# Antibody recognition of a bacterial DUF2249 protein

The target is a bacterial DUF2249 domain-containing protein: MSDSENLDVRQLVPMQRHSTIFSTWQGLAPGKSFVLINDHDPKPLYYQFDAEHTGKFTWDYLESGPETWRVRIGKTANA

The starting antibody Fv, numbered sequentially along each chain, is: VH: QVQLQESGPGLVKPSETLSLTCAVSGHSIKLLDAWGWIRQPPGRGLEWIGSIFLRRLTFTNPSLKSRATISVDTSKNQFSLKLNSVTAADTAVYYCARLELYDLYIEYWGQGTLVTVSS VL: DIQLTQSPSFLSASVGDRVTIICRASQGISKQLAWYQQKPGKAPKLLIYAASYLGSGVPSRFSGSGSGTEFTLTISSLQPEDFATYYCQQGKIDSITFGQGTKVEIK

Modelled complex:
């Protein structure tokens, strides 16, 4: 699995992480994805995607902590 | 600029339901908000009661064994707590709160309201 | 659920002292830890979030550090207005918990 499009937010100011993640996802072409690298479980973000973009995103845990969390976040072909 | 104000009866009888409302000002409750309730028994520490996300998704402290229900009324810009079957152990100062959505720390606390459970 | 244990539970210090409070988590929580200050009769106030970031309007004498299971709140030079009880908090969405508190008193 390719992870060449990584977004590592661990060094961003926490206040900027949410907007950076959603901006990255909004800029994806349909069918494309990136790997979010975070320092805790981003599960609250999953719920936000599910509420706002139901059926338009994909979410796959690649690494589940305890120190590093990696999630592949994608845009579906019909997004 | 978000301000939170608890309201509700200060005295509740054992076995009845504790009902509190938090009025939110300086901000309209939106889908991408997280709200919560925390309590503090007199002379003791802080205890998280529960949180509500996205106006409907709730998580509650397992120690309360599903006695707690949290809901949102967007038409009144309020959210509420109901705690069923109260006992003297539920006597506490109750705080409503706004949680930061990503890291789940408490950005803003209400002023707190003492609720006493007594005959 | 994740237990947070603070040490010490009580602390007497003089104005100007460097104060250190430790919070230990029963499981790794990465950097998802916050610190609050509570003065008698008042609601708690956010000091530190994400282990090390200052809350809005918080004086720079407060700092936080740590990751995983051990976290530290430091007051570099204690001021008269810093006498309060301090709590740590972890933010797992289904089981938010607080430490038992550390009361800081003037000597």
């Amino acid at each position: 699995m390719s992870d060449s499009e990584n977004l590592d937010v661990r060094q961003l100011v926490p206040m900027q992480r949410h907007s950076t993640i959603f901006s990255t996802w909004q800029g994806l072409a349909p069918g494309k994805s990136f790997v979010l690298i975070n320092d805790h479980d981003p599960k609250p973000l999953y719920y936000q995607f599910d509420a706002e973009h139901t059926g338009k995103f994909t979410w796959d845990y690649l690494e589940s902590g305890p120190e590093t969390w990696r999630v592949r976040i994608g845009k579906t072909a019909n997004a | 600029q978000v301000q939170l104000q608890e309201s509700g009866p200060g005295l509740v009888k054992p076995s009845e339901t504790l009902s509190l409302t938090c009025a939110v000002s300086g901000h309209s409750i939106k889908l991408l908000d997280a709200w919560g309730w925390i309590r503090q028994p007199p002379g003791r520490g802080l205890e998280w009661i529960g949180s509500i996300f996205l106006r409907r998704l709730t998580f509650t402290n397992p120690s309360l064994k599903s006695r707690a229900t949290i809901s949102v009324d967007t038409s009144k810009n309020q959210f509420s707590l109901k705690l069923n079957s109260v006992t003297a152990a539920d006597t506490a100062v109750y705080y409503c709160a706004r949680l930061e959505l990503y890291d789940l720390y408490i950005e803003y606390w209400g002023q707190g309201t003492l609720v006493t459970v007594s005959s | 659920d994740i237990q947070l244990t603070q040490s010490p539970s009580f602390l007497s210090a003089s104005v100007g002292d460097r104060v250190t409070i430790i919070c230990r988590a029963s499981q790794g929580i990465s950097k998802q830890l916050a610190w609050y200050q509570q003065k008698p009769g008042k609601a708690p106030k956010l000091l530190i979030y994400a282990a090390s970031y200052l809350g809005s309007g918080v004086p720079s004498r407060f700092s936080g550090s740590g990751s995983g299971t051990e976290f530290t709140l430091t007051i570099s030079s204690l001021q008269p207005e810093d006498f309060a009880t301090y709590y740590c908090q972890q933010g797992k969405i289904d089981s938010i918990t607080f430490g038992q508190g550390t009361k800081v008193e003037i000597k």

All structures and outcomes here are computational predictions, untested by experiment.

## CDR-H3 and its neighbours

The first mutant combines heavy L31->Y, heavy Y102->H and light S30->N, and is predicted to impair binding. In the starting design, heavy Y102 lies against target R17, I21 and H40 and hydrogen-bonds to N38, while light S30 bonds to the target D39 backbone. Histidine may be too short to stand in for tyrosine, but the mutant has no reliable pose to show this.

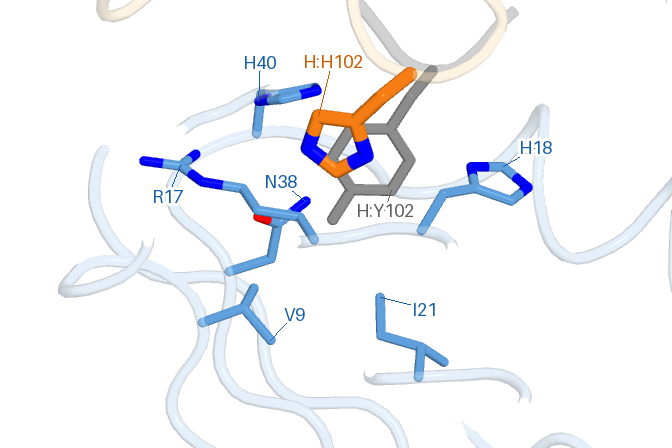
Heavy Y102->H near target R17, N38 and H40, with the old side chain gray, the new one orange and target residues blue. In every panel, a dashed line is a polar contact in that particular model; the description keeps to bonds found in a majority of the models.

Heavy L57->F, L101->Q and L104->Y are together disfavored by the calculation. The three leucines rest on target Y47, Q48 and P44, respectively. Added bulk or polarity could disturb that fit, though the new contacts cannot be established.

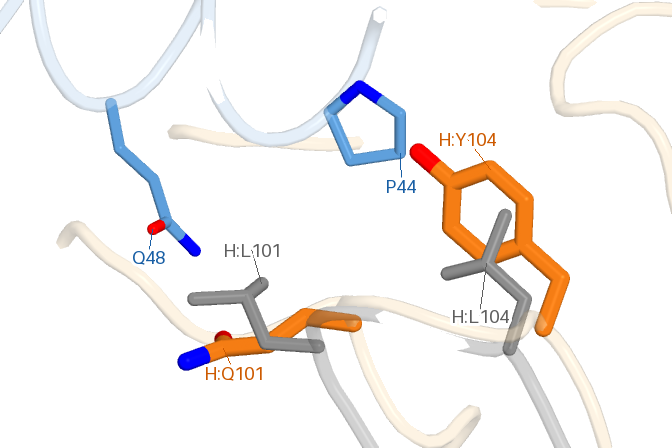
Heavy L101->Q and L104->Y with target P44 and Q48.

Pairing heavy Y102->Q with light S30->N is predicted to be harmful. Glutamine can hydrogen-bond but lacks the ring that heavy Y102 sets among target R17, I21 and H40. The pose is uncertain, and the light replacement could equally be responsible.

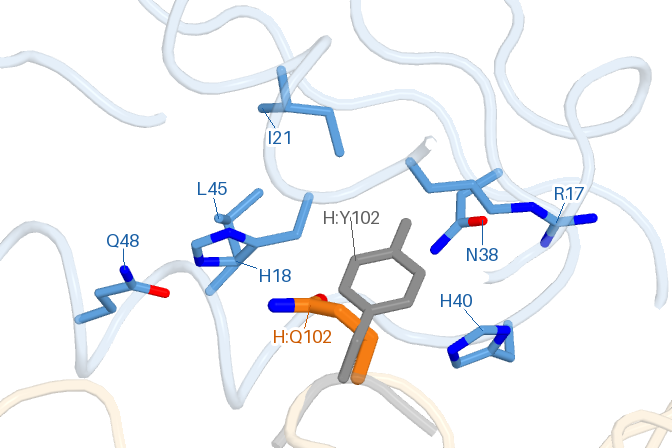
Heavy Y102->Q near target R17, I21, N38 and H40.

Heavy D103->Y alone is predicted to improve binding. The aspartate hydrogen-bonds to target H40, whereas the tyrosine packs against D39 and H40 and hydrogen-bonds to R17 and D39. The ring probably helps by covering more surface, and removing a negative charge near target D39 may contribute. This mutant becomes the current lead.

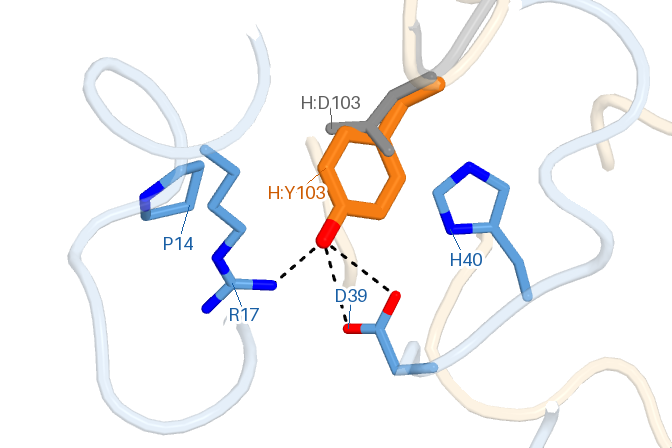
Heavy D103->Y with target R17, D39 and H40.

The calculation disfavors heavy L104->I with light I93->T. Both original residues contact target P44, and light I93 also meets Y47. Altered branching and a new hydroxyl may suit these nonpolar surfaces poorly, but no dependable pose emerges.

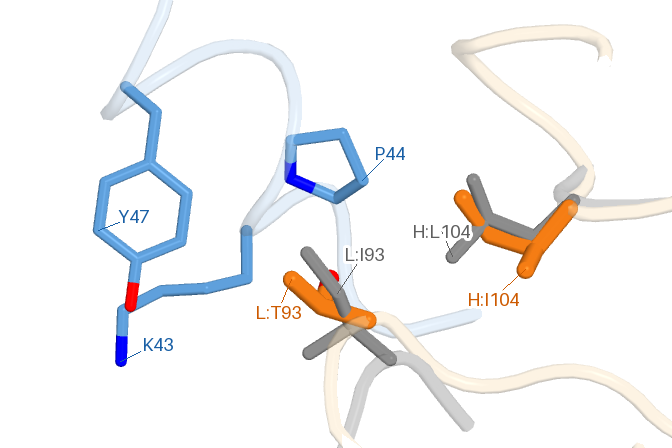
Light I93->T and heavy L104->I near target P44 and Y47.

Heavy Y102->K, Y103->H and L104->V are predicted to diminish binding sharply. In the current lead, heavy Y102 nestles among target R17, H18, I21, H40 and L45, with Y103 against target D39 and H40. The mutant cannot be placed with confidence; losing both tyrosines and bringing a positive charge near target R17 are plausible causes.

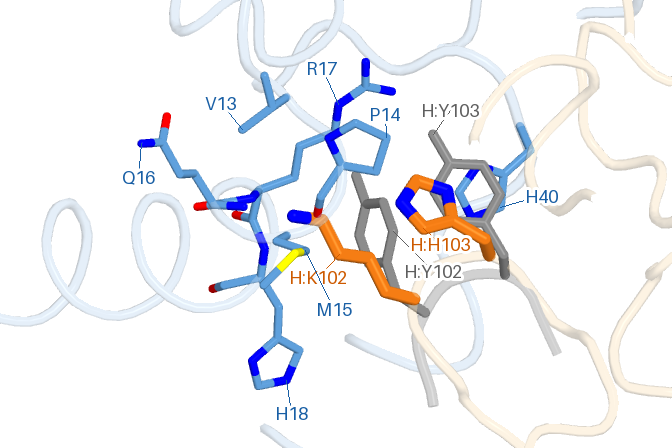
Heavy Y102->K and Y103->H, overlaid on the earlier design's pose, near target R17, H18 and H40.

## The flanking loops and the central contact

Heavy L54->W with light G28->I, S30->Y and K31->R is strongly disfavored. Heavy L54 rests on target Y47, and light S30 hydrogen-bonds to the backbone of target D39, P66 and E67. A serine so close to the backbone probably leaves little room for tyrosine, although every replacement adds bulk and the resulting pose is unresolved.

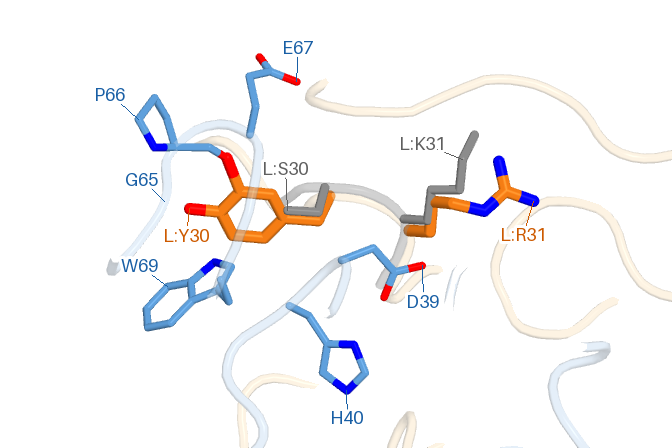
Light S30->Y and K31->R near target D39, P66 and E67.

Together, heavy R55->F, L101->W and Y102->W are predicted to boost binding. Heavy L101 only grazes target P44 and Q48, but W101 packs against both, plus H18 and L45. Heavy W102 trades the hydrogen bond to target N38 for packing, reaches P42 and keeps its backbone bond to H40. Heavy position 55 has no lasting contact before or after. The broad indole rings probably fill this site better, though their shares cannot be separated. All three replacements enter the current lead.

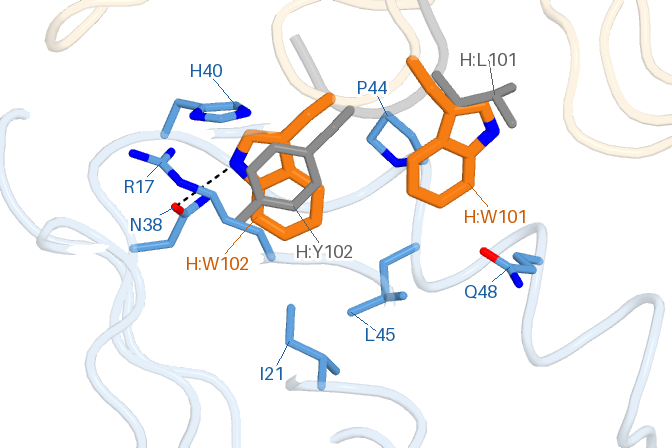
Heavy Y102->W and L101->W among target R17, N38, H40, P44, L45 and Q48.

A mutant with heavy R56->Y, L57->G and F59->N plus light Y53->Q is predicted to be very harmful. Heavy L57 and F59 both lean on target Y47, while the other two positions have no regular contact. Stripping that hydrophobic cover is a likely cause, with no trustworthy pose to confirm it.

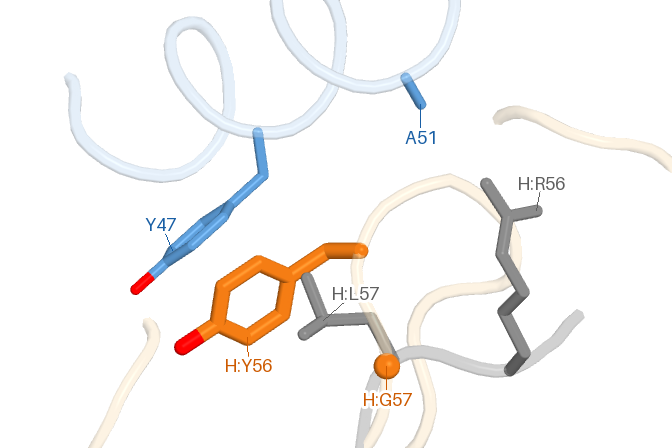
Heavy R56->Y and L57->G, superposed on the earlier design's pose, near target Y47 and A51.

## The charged rim and the surface around target Y47

The calculation favors heavy L31->K with light K92->D. Heavy position 31 only brushes target E52 in either form. Light K92 has no stable contact, but D92 forms a salt bridge with target K43, which light I93 now also touches. Turning a like charge into an opposite one is the most evident explanation, though it is not tested alone. Both replacements join the current lead.

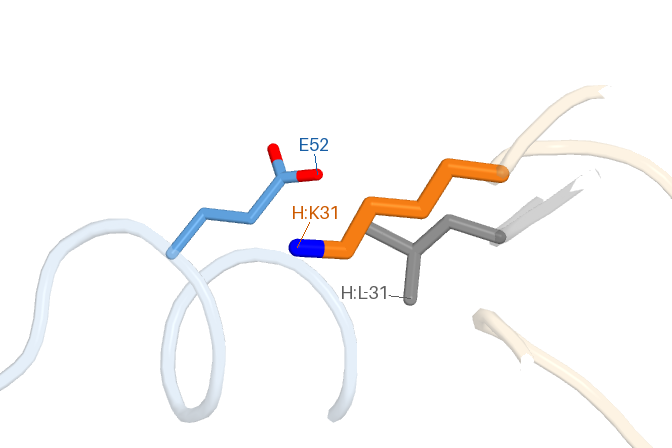
Heavy L31->K beside target E52.

Heavy F59->Q, Y103->W and L104->F with light Y49->I are predicted to impair binding severely. Heavy Q59 loses target Y47, and light I49 loses target P14. Heavy W103 still packs but gives up the hydrogen bonds to target R17 and D39, while heavy W101 and W102 also shed contacts. Closer packing of heavy F104 on target P44 apparently cannot compensate.

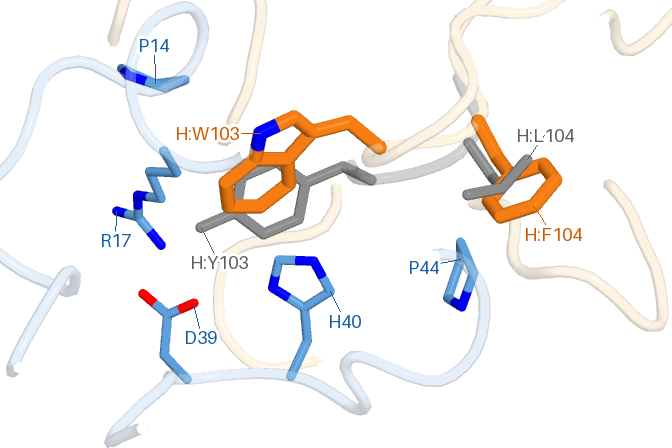
Heavy Y103->W and L104->F with target P14, R17, H40 and P44.

Combining heavy K31->L and E107->D with light D92->N is predicted to diminish binding. Heavy L31 packs against target E52, and heavy position 107 stays out of contact. Light N92, similar in shape to aspartate but neutral, loses target K43, which suggests that the charge matters.

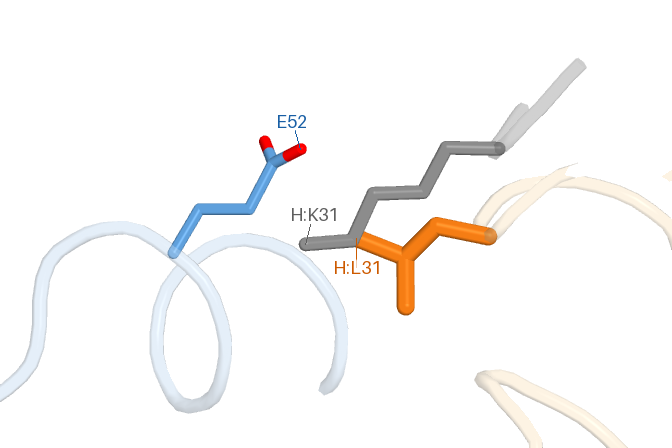
Heavy K31->L beside target E52.

Heavy K31->Y and L54->W with light I93->D are heavily disfavored by the calculation. Heavy Y31 gains hydrogen bonds to target Q48 and E52, and heavy W54 packs on target P44 and Q48. However, light D93 abandons the isoleucine's contacts with target P44 and Y47 and scarcely reaches K43. An acid near target K43 seems a poor exchange for this hydrophobic packing.

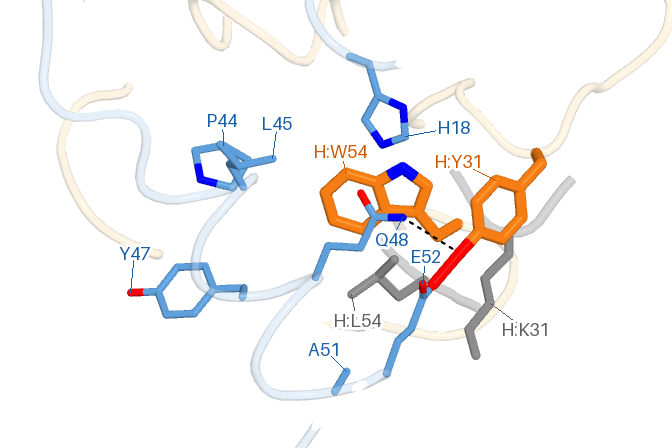
Heavy L54->W and K31->Y near target P44, Q48 and E52.

For heavy L54->F, L57->Q and L104->R, the predicted effect is very harmful. Heavy F54 sits more firmly than leucine on target Y47 and Q48, while heavy Q57 and R104 meet target Y47 and P44, respectively. Nearby, heavy Y103 loses target D39 and its packing on R17. That disturbance, or polar groups on nonpolar surfaces, may explain the result.

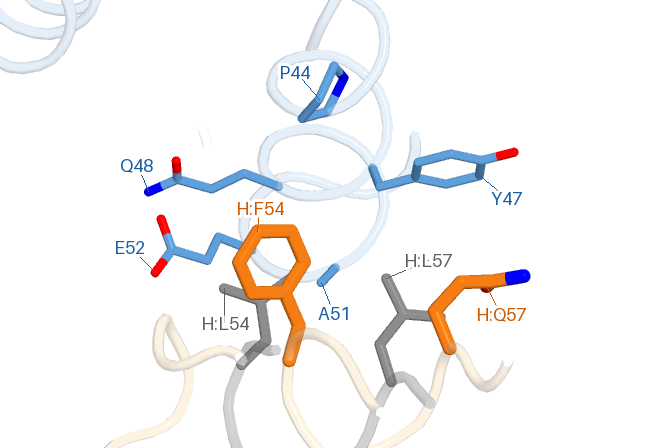
Heavy L54->F and L57->Q near target Y47 and Q48.

Heavy L54->Q and R56->W with light Y53->E and D92->W are predicted to impair binding greatly. Light W92 finds target D41 and W69 but forfeits the salt bridge to K43, the clearest loss. Heavy position 54 remains a glancing contact, and neither heavy W56 nor light E53 engages the target.

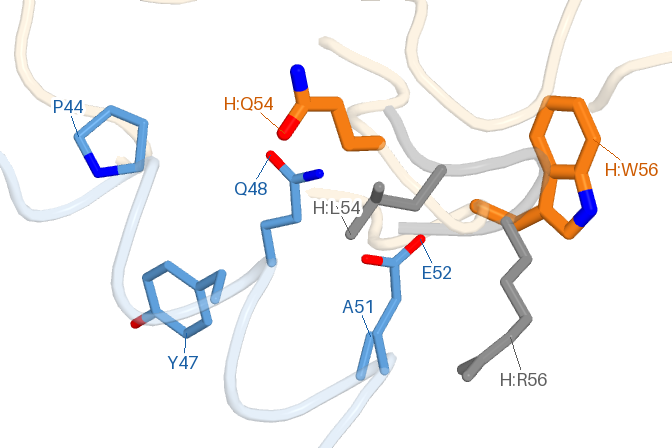
Heavy L54->Q and R56->W near target P44, Y47 and Q48.

## CDR-H3 and the residues around it

The combination of heavy K30->N, A34->S, Y103->W and Y105->D is predicted to be helpful. Heavy W103 keeps packing on target D39 and H40 but lacks the tyrosine's hydrogen bonds and its contacts with P14 and R17. The other three positions have no persistent contact in either form. Elsewhere, heavy F53 gains target P44 and Y47, heavy L32 moves from target Q48 to M15, and heavy L57 leaves target Y47. The contacts do not clearly explain the gain, and heavy Y103->W also occurs in an earlier, disfavored mutant. All four replacements pass into the current lead.

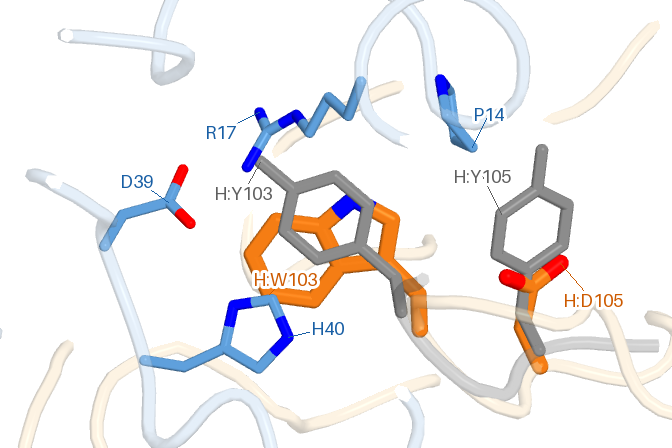
Heavy Y103->W and Y105->D near target P14, R17, D39 and H40.

Heavy L54->D and W102->Y with light I93->V and D94->L are predicted to diminish binding substantially. The pose shifts, and heavy D54 meets target A51 instead of Q48. Heavy Y102 regains the hydrogen bond to target N38 but lacks the tryptophan's reach to P14, P42 and L45. Light V93 retains only target P44, and light L94 loses the aspartate's salt bridge to target K43 and hydrogen bond to Y47. Weaker packing and poorer charge pairing probably both contribute.

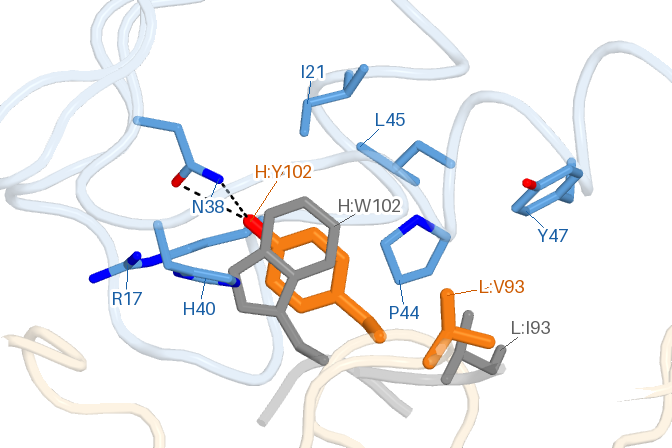
Heavy W102->Y and light I93->V with target R17, N38, H40 and P44.

## The interface as a whole

The best design carries heavy K30->N, L31->K, A34->S, R55->F, L101->W, Y102->W, D103->W and Y105->D, with light K92->D. It is predicted to bind far better than the starting design, and its interface is modelled with confidence.

Its sequence is: VH: QVQLQESGPGLVKPSETLSLTCAVSGHSINKLDSWGWIRQPPGRGLEWIGSIFLFRLTFTNPSLKSRATISVDTSKNQFSLKLNSVTAADTAVYYCARLEWWWLDIEYWGQGTLVTVSS VL: DIQLTQSPSFLSASVGDRVTIICRASQGISKQLAWYQQKPGKAPKLLIYAASYLGSGVPSRFSGSGSGTEFTLTISSLQPEDFATYYCQQGDIDSITFGQGTKVEIK

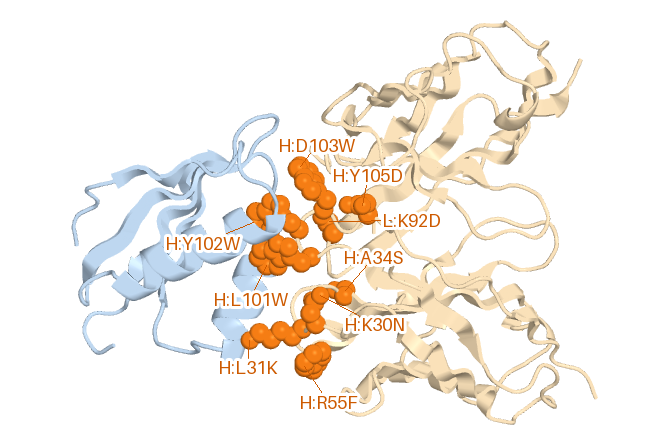
The whole final complex, with the target pale blue, the binder pale orange and side chains that differ from the start as orange spheres.

The predictions favor large aromatic side chains at heavy positions 101 to 103. Heavy W101 covers target P14, H18 and P44, heavy W102 sits among target R17, N38, H40, P42 and L45, and heavy position 103 lies on target D39 and H40. Only heavy D103->Y is tested alone, so the other preferences are inferred from combinations and contacts.

Around that centre, the calculation favors hydrophobic cover for target P44, Y47 and Q48, supplied by heavy F53, L54 and F59 and light I93. At the rim it favors opposite charges, with light D92 and D94 facing target K43 and heavy K31 facing target E52. A small hydrogen-bonding residue at light position 30 appears to suit the target P66 backbone and W69.

The predictions argue against nonaromatic or smaller residues at heavy position 102, polar replacements at heavy position 59 or light position 93, and removing the acids beside target K43. Every mutant that replaces heavy L54, heavy L104 or light S30 is also disfavored, although always with other replacements present.